# Design review of a minibinder against an ArsR family regulator

The target is an ArsR family transcriptional regulator from Actinomycetes.

Target sequence: MPHSDSESSDERNDSGTIRAADPTRVFAALSDDTRWRLLQRLGLSPASASGLAGEFTVSRQAIAKHLSILEDCGLVTSERVGREVRFSAAGSRLSAVGRTLEAVGSGWDRRLAAVKKAAERPR

Starting binder: SEVTELLKSIIKIFKKVVRKLKEQAKEFLEEFGDDEYSEEFQKLYKILDKLENMDYGEIRKSMSEFLEFKKLL

Predicted structure:
């Protein structure tokens, strides 16, 4: 194969993560208060780990770890700008999270309906 | 910001899903309360009721656990 399929789309940018819309890992990443707030902050403007560490009054190492977790599940992207790395919130990924949650709900709807139908035995 | 509104929307969507599933479980229990599945629906109802009544700040911690609640059904 001349090219892997993972190089040809938006989903290519998520190499190193499990899946762009893996609902379990995405919501685990969002369960942490600091990561939730980091996403809100990055939605205003891109920022470096150093800048965020100062704003959040936590170590740069802790911020970098949070950003790595968010990037691994596609909620944050990074870009080198000169000598620094700047992080941005991935708005399209957040919209996809909402759609994924609705799809999970629909899957649950179908499973519950199937159980109810099985319980409605004909006489 | 737009991101902040998307994050709030995700919580709202999750609560809508929880509420809908809770009502379906309640309807099942009212109609088929002594069926072989009723104990599982009682457990599901309790989990969904707890999730529906959680604070905004608490609900985030529970969303991934709910999505892994595949074994019940």
């Amino acid at each position: 194969m001349p090219h892997s399929d993972s190089e040809s789309s938006d989903e290519r940018n998520d190499s190193g993560t499990i899946r762009a819309a893996d609902p379990t890992r995405v919501f685990a990443a969002l369960s942490d208060d600091t990561r939730w707030r980091l996403l809100q902050r990055l939605g205003l403007s891109p920022a470096s780990a150093s800048g965020l560490a100062g704003e959040f009054t936590v170590s740069r190492q802790a911020i970098a770890k949070h950003l790595s977790i968010l990037e691994d599940c596609g909620l944050v992207t990074s870009e080198r700008v000169g000598r620094e790395v700047r992080f941005s919130a991935a708005g399209s990924r957040l919209s996809a999270v909402g759609r994924t949650l609705e799809a999970v709900g629909s899957g649950w709807d179908r499973r519950l309906a199937a159980v109810k139908k099985a319980a409605e035995r004909p006489r | 910001s737009e991101v902040t509104e998307l994050l709030k929307s995700i919580i709202k969507i999750f609560k809508k899903v929880v509420r809908k599933l809770k009502e379906q479980a309640k309807e099942f229990l009212e109609e088929f309360g002594d069926d072989e599945y009723s104990e599982e629906f009682q457990k599901l109802y309790k989990i969904l009721d707890k999730l529906e009544n959680m604070d905004y700040g608490e609900i985030r911690k529970s969303m991934s656990e709910f999505l892994e609640f595949k074994k019940l059904l």

All structures and binding outcomes here are computed, not measured.

## L7F+L44W+F69L

In the starting binder, L7 on helix 1 rests against target W36, L39, Q40 and L94. Binder L44 on helix 2 meets target W108 and L112, and F69 in the binder's tail shares W108.

The predictions suggest better binding, and this mutant becomes the current lead. F7 now touches target F27 and W36, W44 keeps its partners, and L69 has no steady contact. Pairing aromatic rings with the target's own may help, but no single mutation can take the credit.

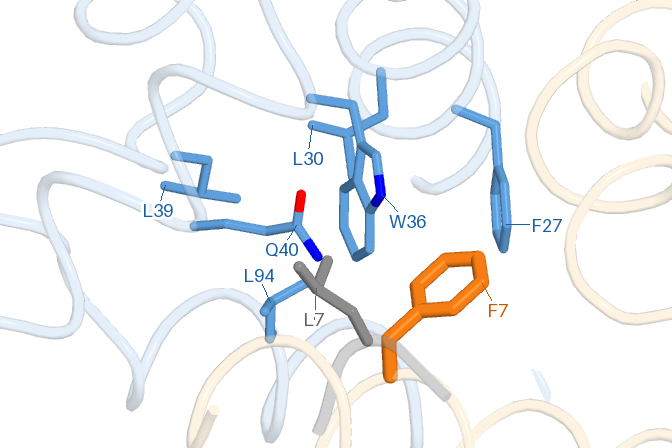
L7F near target F27, W36 and L94, with the old side chain gray, the new one orange and target residues blue. Dashes in these pictures mark polar contacts in a single prediction; the text follows the consensus of the predictions, so the two can differ.

## V3I+Y37F+R60Q

Binder V3 touches target W36, L39 and Q40, while Y37 covers target V115, A118 and A119. R60, on helix 3, lies against target L30 and W36, hydrogen-bonds to the L30 backbone and forms a salt bridge with target D33.

This mutant is likely to bind far less avidly than the current lead. It has no reliable modelled position on the target, possibly because glutamine cannot supply the salt bridge.

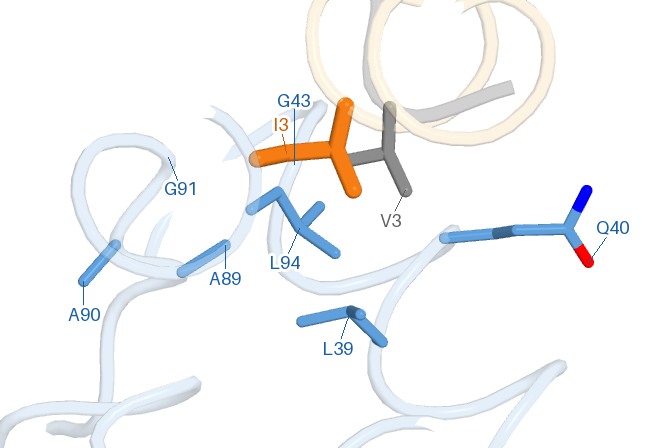
V3I near target L39, Q40 and A89.

## Q24K+I59V+S64I

Binder Q24 hydrogen-bonds to target D109 and touches target L112. On helix 3, I59 grazes target F27, and S64 sits against target T24, F27 and A28.

With these mutations, predicted binding weakens sharply. No convincing complex emerges. A branched isoleucine may be too bulky for the serine's niche, though its effect is not isolated.

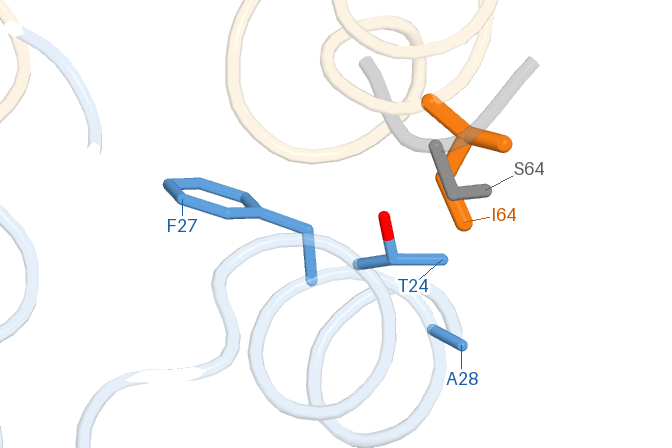
S64I beside target T24, F27 and A28.

## F7W+F32Y+L67N

Binder F7 contacts target F27 and W36, loop residue F32 meets target E120, and L67 on helix 3 spans target P23, T24, L101 and W108.

Built from the current lead, this mutant is predicted to be much the weaker binder. W7 adds target L30 and Y32 hydrogen-bonds to target E120, but N67 only brushes target T24. Losing the leucine's hydrophobic packing plausibly outweighs those gains.

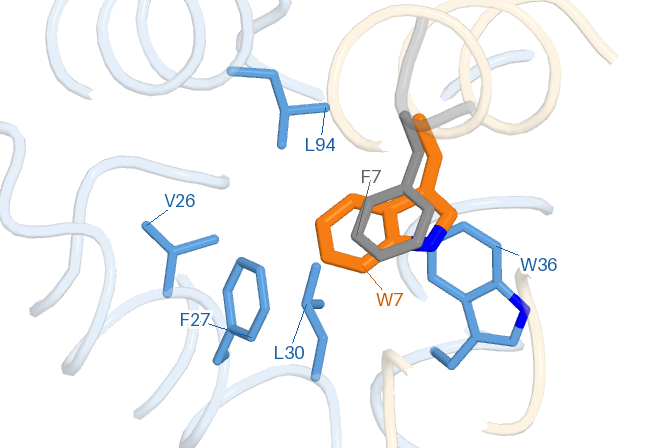
F7W near target F27, L30 and W36.

## F32H+E40K+R60Q

Binder F32 rests on target E120. E40, on helix 2, touches target V115 and pairs with target R111, while R60 pairs with target D33.

Computed binding deteriorates greatly, leaving no dependable placement. Both salt bridges are forfeited and K40 may repel target R111, so electrostatics is a likely contributor.

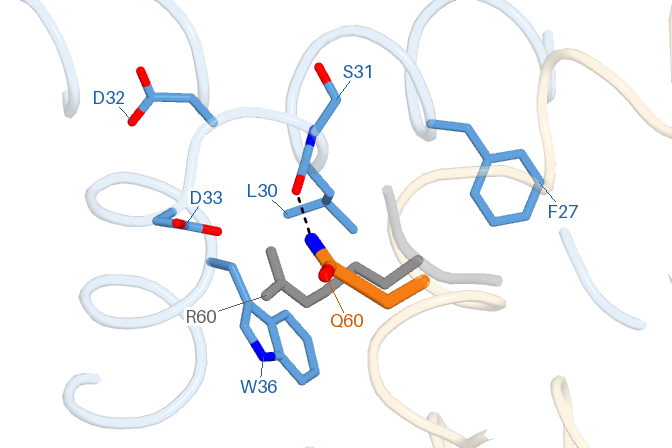
R60Q near target L30, D33 and W36.

## R60M

This mutation alone replaces the binder arginine that engages target L30, D33 and W36.

Predicted binding gets much worse, and the binder's position becomes uncertain. Methionine is long and flexible but offers neither a charge nor a hydrogen-bond donor. The arginine's polar contacts appear costly to lose when nothing compensates for them.

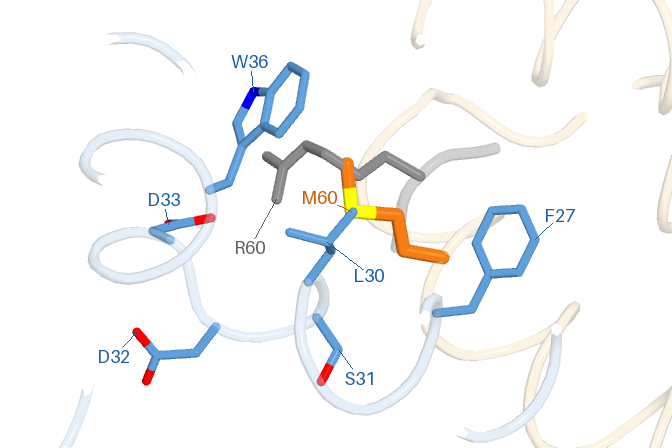
R60M near target L30, D33 and W36.

## F7W+Q24R+R60T

Binder F7 meets target F27 and W36, Q24 meets target D109 and L112, and R60 holds target L30, D33 and W36.

The calculations suggest far poorer binding. With no trustworthy arrangement to inspect, the simplest inference is that threonine, like methionine, fails to replace the arginine's polar contacts.

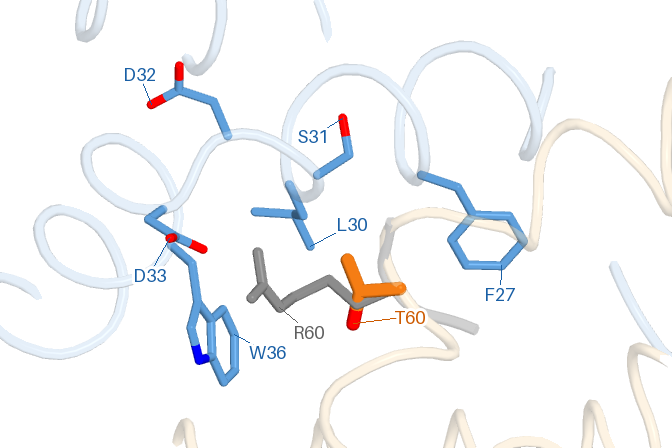
R60T near target L30, D33 and W36.

## I11F+F14L+M63Y

Binder I11 and M63 reach target F27 from helices 1 and 3, and F14 lies against target L101 and W108.

The mutant is expected to bind much less avidly than the current lead. It finds no well-defined binding mode. Two new rings could crowd target F27, or the smaller L14 could leave a gap.

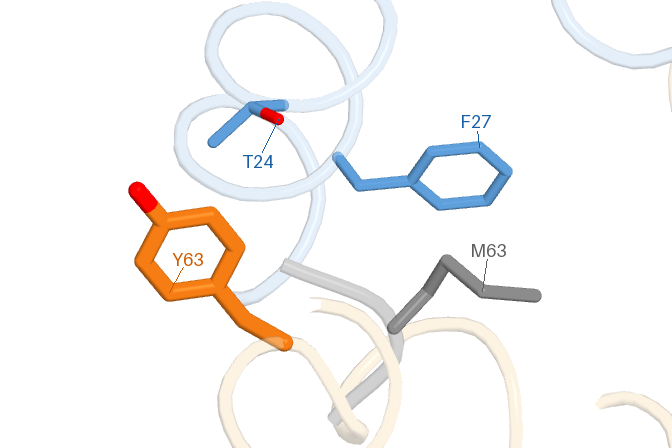
M63Y near target T24 and F27, with the mutant laid onto the current lead's pose.

## L6N

Binder L6, early in helix 1, nestles against target G91 and L94.

With asparagine here, modelled binding weakens. N6 keeps target L94 but loses G91, and a polar amide probably suits this nonpolar spot less well.

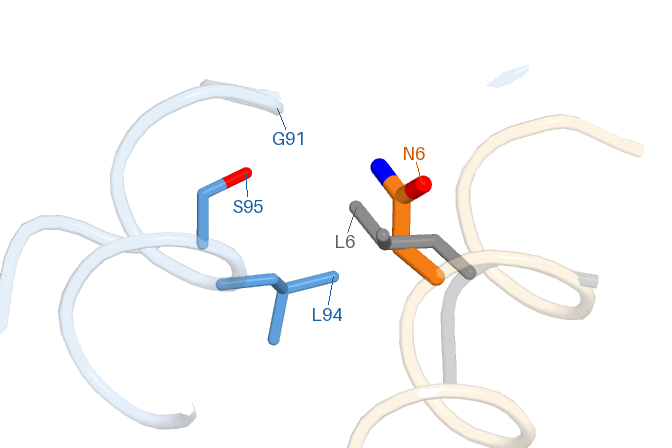
L6N beside target G91, L94 and S95.

## V3I+I13T+K70D

Binder V3 contacts target W36, L39 and Q40, I13 leans on target E102, and K70 in the tail skims target W108.

This mutant is predicted to be the stronger binder and becomes the current lead. I3 extends to target A89, while T13 hardly reaches target E102. D70 packs against and hydrogen-bonds to target W108 and forms a salt bridge with target R111. That charge match is a plausible benefit, though not tested alone. Evidently V3I can be accommodated, despite its earlier showing with Y37F+R60Q.

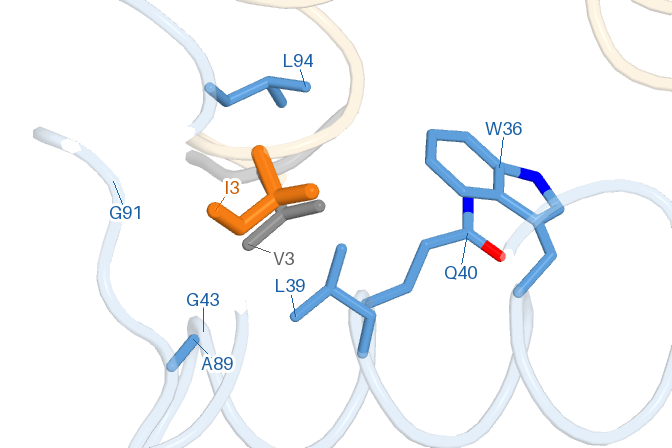
V3I near target W36, L39, Q40 and A89.

## T4A+L6I+K61R

Binder T4 hydrogen-bonds to target Q40, L6 touches target G91 and L94, and K61 on helix 3 pairs with target D33.

Predicted binding improves, and all three mutations carry forward. A4 gives up the hydrogen bond, but binder S1 makes one to target Q40. I6 adds target S95, R61 keeps the salt bridge, and binder E36 gains one with target R123. The benefit may be spread over several adjustments.

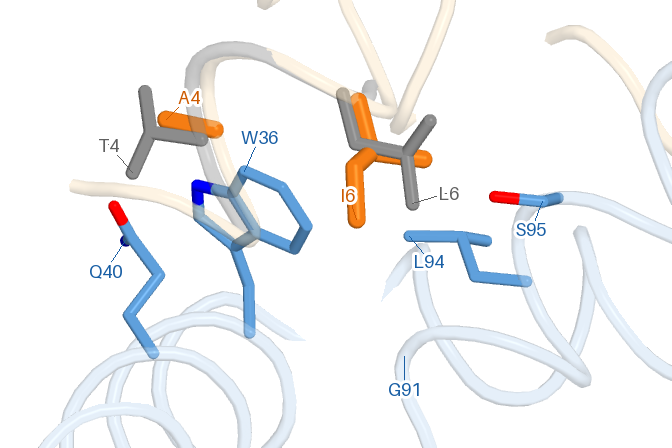
L6I and T4A near target W36, Q40, G91, L94 and S95.

## V17I

Binder V17, midway along helix 1, faces target G105.

Here computed binding gets better, making this mutant the current lead. I17 retains target G105 and also reaches target E102. Glycine has no side chain, so the extra methyl group probably fills spare room along the target helix.

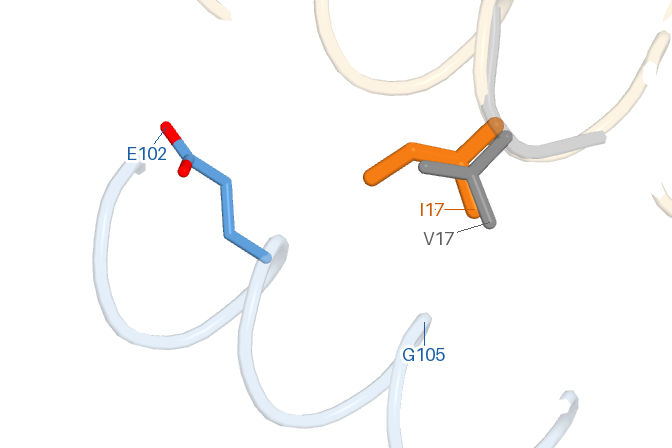
V17I beside target E102 and G105.

## F7Q+R60Q+L67F

Binder F7 touches target F27 and W36, R60 engages target L30, D33 and W36, and L67 now sits among target P23, F27, L101 and V104.

The predictions point to much poorer binding. Q7 leaves target F27 and hydrogen-bonds to the target W36 backbone, Q60 loses the salt bridge and backbone hydrogen bond, and F67 keeps the leucine's neighbours. This mutant alone cannot apportion the blame.

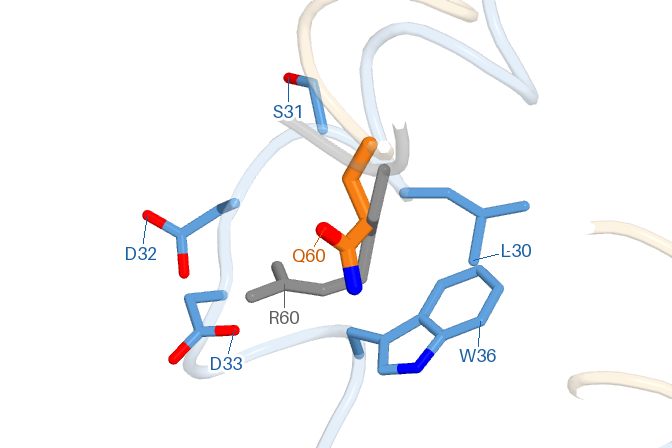
R60Q near target L30, S31, D33 and W36.

## A4N+D35Y+Y37V

Binder A4 lightly touches target W36 and Q40, and loop residue D35 grazes target A119 and R123. Y37, on helix 2, covers target V115, A118 and A119.

This mutant is predicted to bind far less avidly than the current lead. N4 hydrogen-bonds to target Q40 and Y35 rests on target A119, but V37 makes no lasting contact. Losing the ring at position 37 is the likeliest cost.

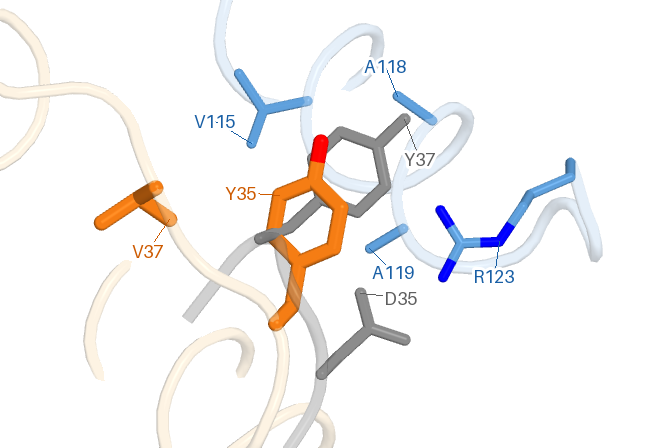
Y37V and D35Y near target V115, A118, A119 and R123.

## L67F

Binder L67 occupies the hydrophobic patch formed by target P23, F27, L101 and V104.

With phenylalanine in its place, binding is expected to weaken greatly. F67 has the same partners, so its own contacts do not explain the drop. Elsewhere, binder I11 loses target F27 and binder F14 loses target W108, hinting that the larger ring shifts nearby packing. L67F could therefore account for the result of F7Q+R60Q+L67F.

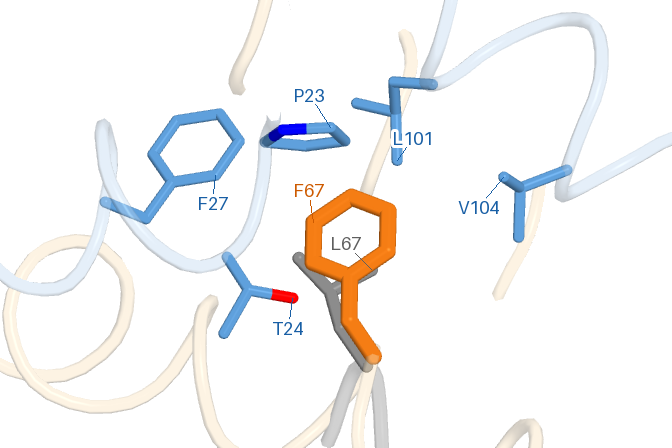
L67F among target P23, F27, L101 and V104.

## F7Q+K20R+R60Q

Binder F7 lies against target F27 and W36, and R60 engages target L30, D33 and W36. K20, on helix 1, has no consistent partner.

This mutant is predicted to bind about as well as the current lead, which is kept. Q7 hydrogen-bonds to target Q40 and the target W36 backbone, R20 forms a salt bridge with target D109, and Q60 touches target S31 and W36. The new polar contacts may offset those lost, so R60 appears replaceable in some settings.

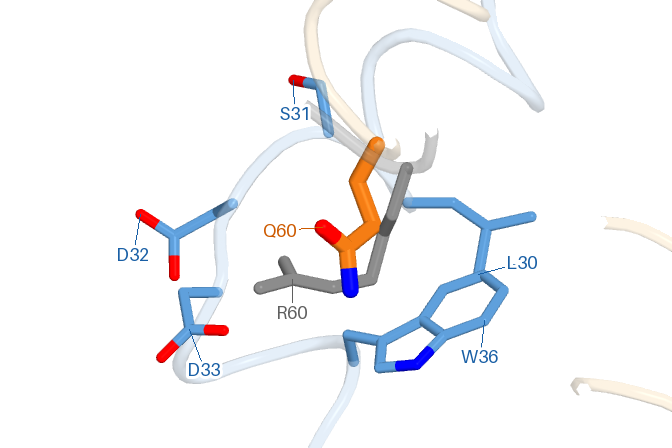
R60Q beside target S31, D33 and W36.

## The final design

The best design is the V17I mutant, which carries V3I+T4A+L6I+L7F+I13T+V17I+L44W+K61R+F69L+K70D. Its predicted binding is far better than the starting binder's.

Final sequence: SEIAEIFKSIIKTFKKIVRKLKEQAKEFLEEFGDDEYSEEFQKWYKILDKLENMDYGEIRRSMSEFLELDKLL

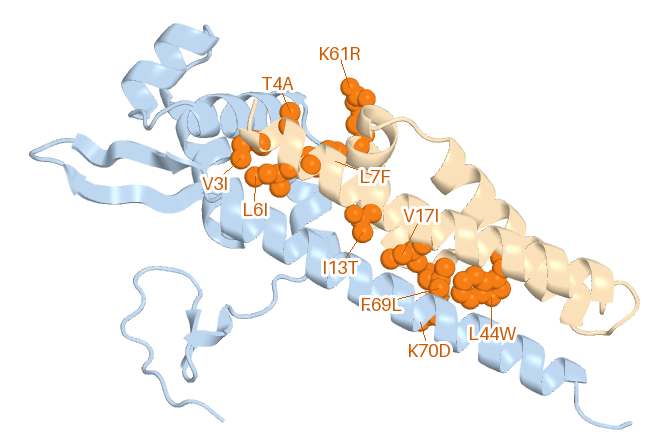
The final complex, with the target pale blue, the binder pale orange and side chains that differ from the start as orange spheres.

## What this target wants

The predictions favor a broad hydrophobic face. On binder helix 1, that means aliphatic residues at 3, 6 and 10 near target L39 and L94, I11 on target F27, F14 on target L101 and W108, and isoleucine at 17 over target G105. Binder F7 suits target F27 and W36, although glutamine there is tolerated in one combination. Helix 2 supplies the aromatics Y37, F41 and W44 along target W108 to A119. Helix 3 meets target F27 with M63, a small residue at 64 and leucine at 67.

They also favor matched charges, with binder R60 and R61 at target D33 and binder D70 at target R111. Single mutations argue against asparagine at 6, methionine at 60 and phenylalanine at 67. Combined mutations warn, less certainly, against shrinking Y37, enlarging M63 or S64, making position 67 polar, or removing R60 without compensating contacts.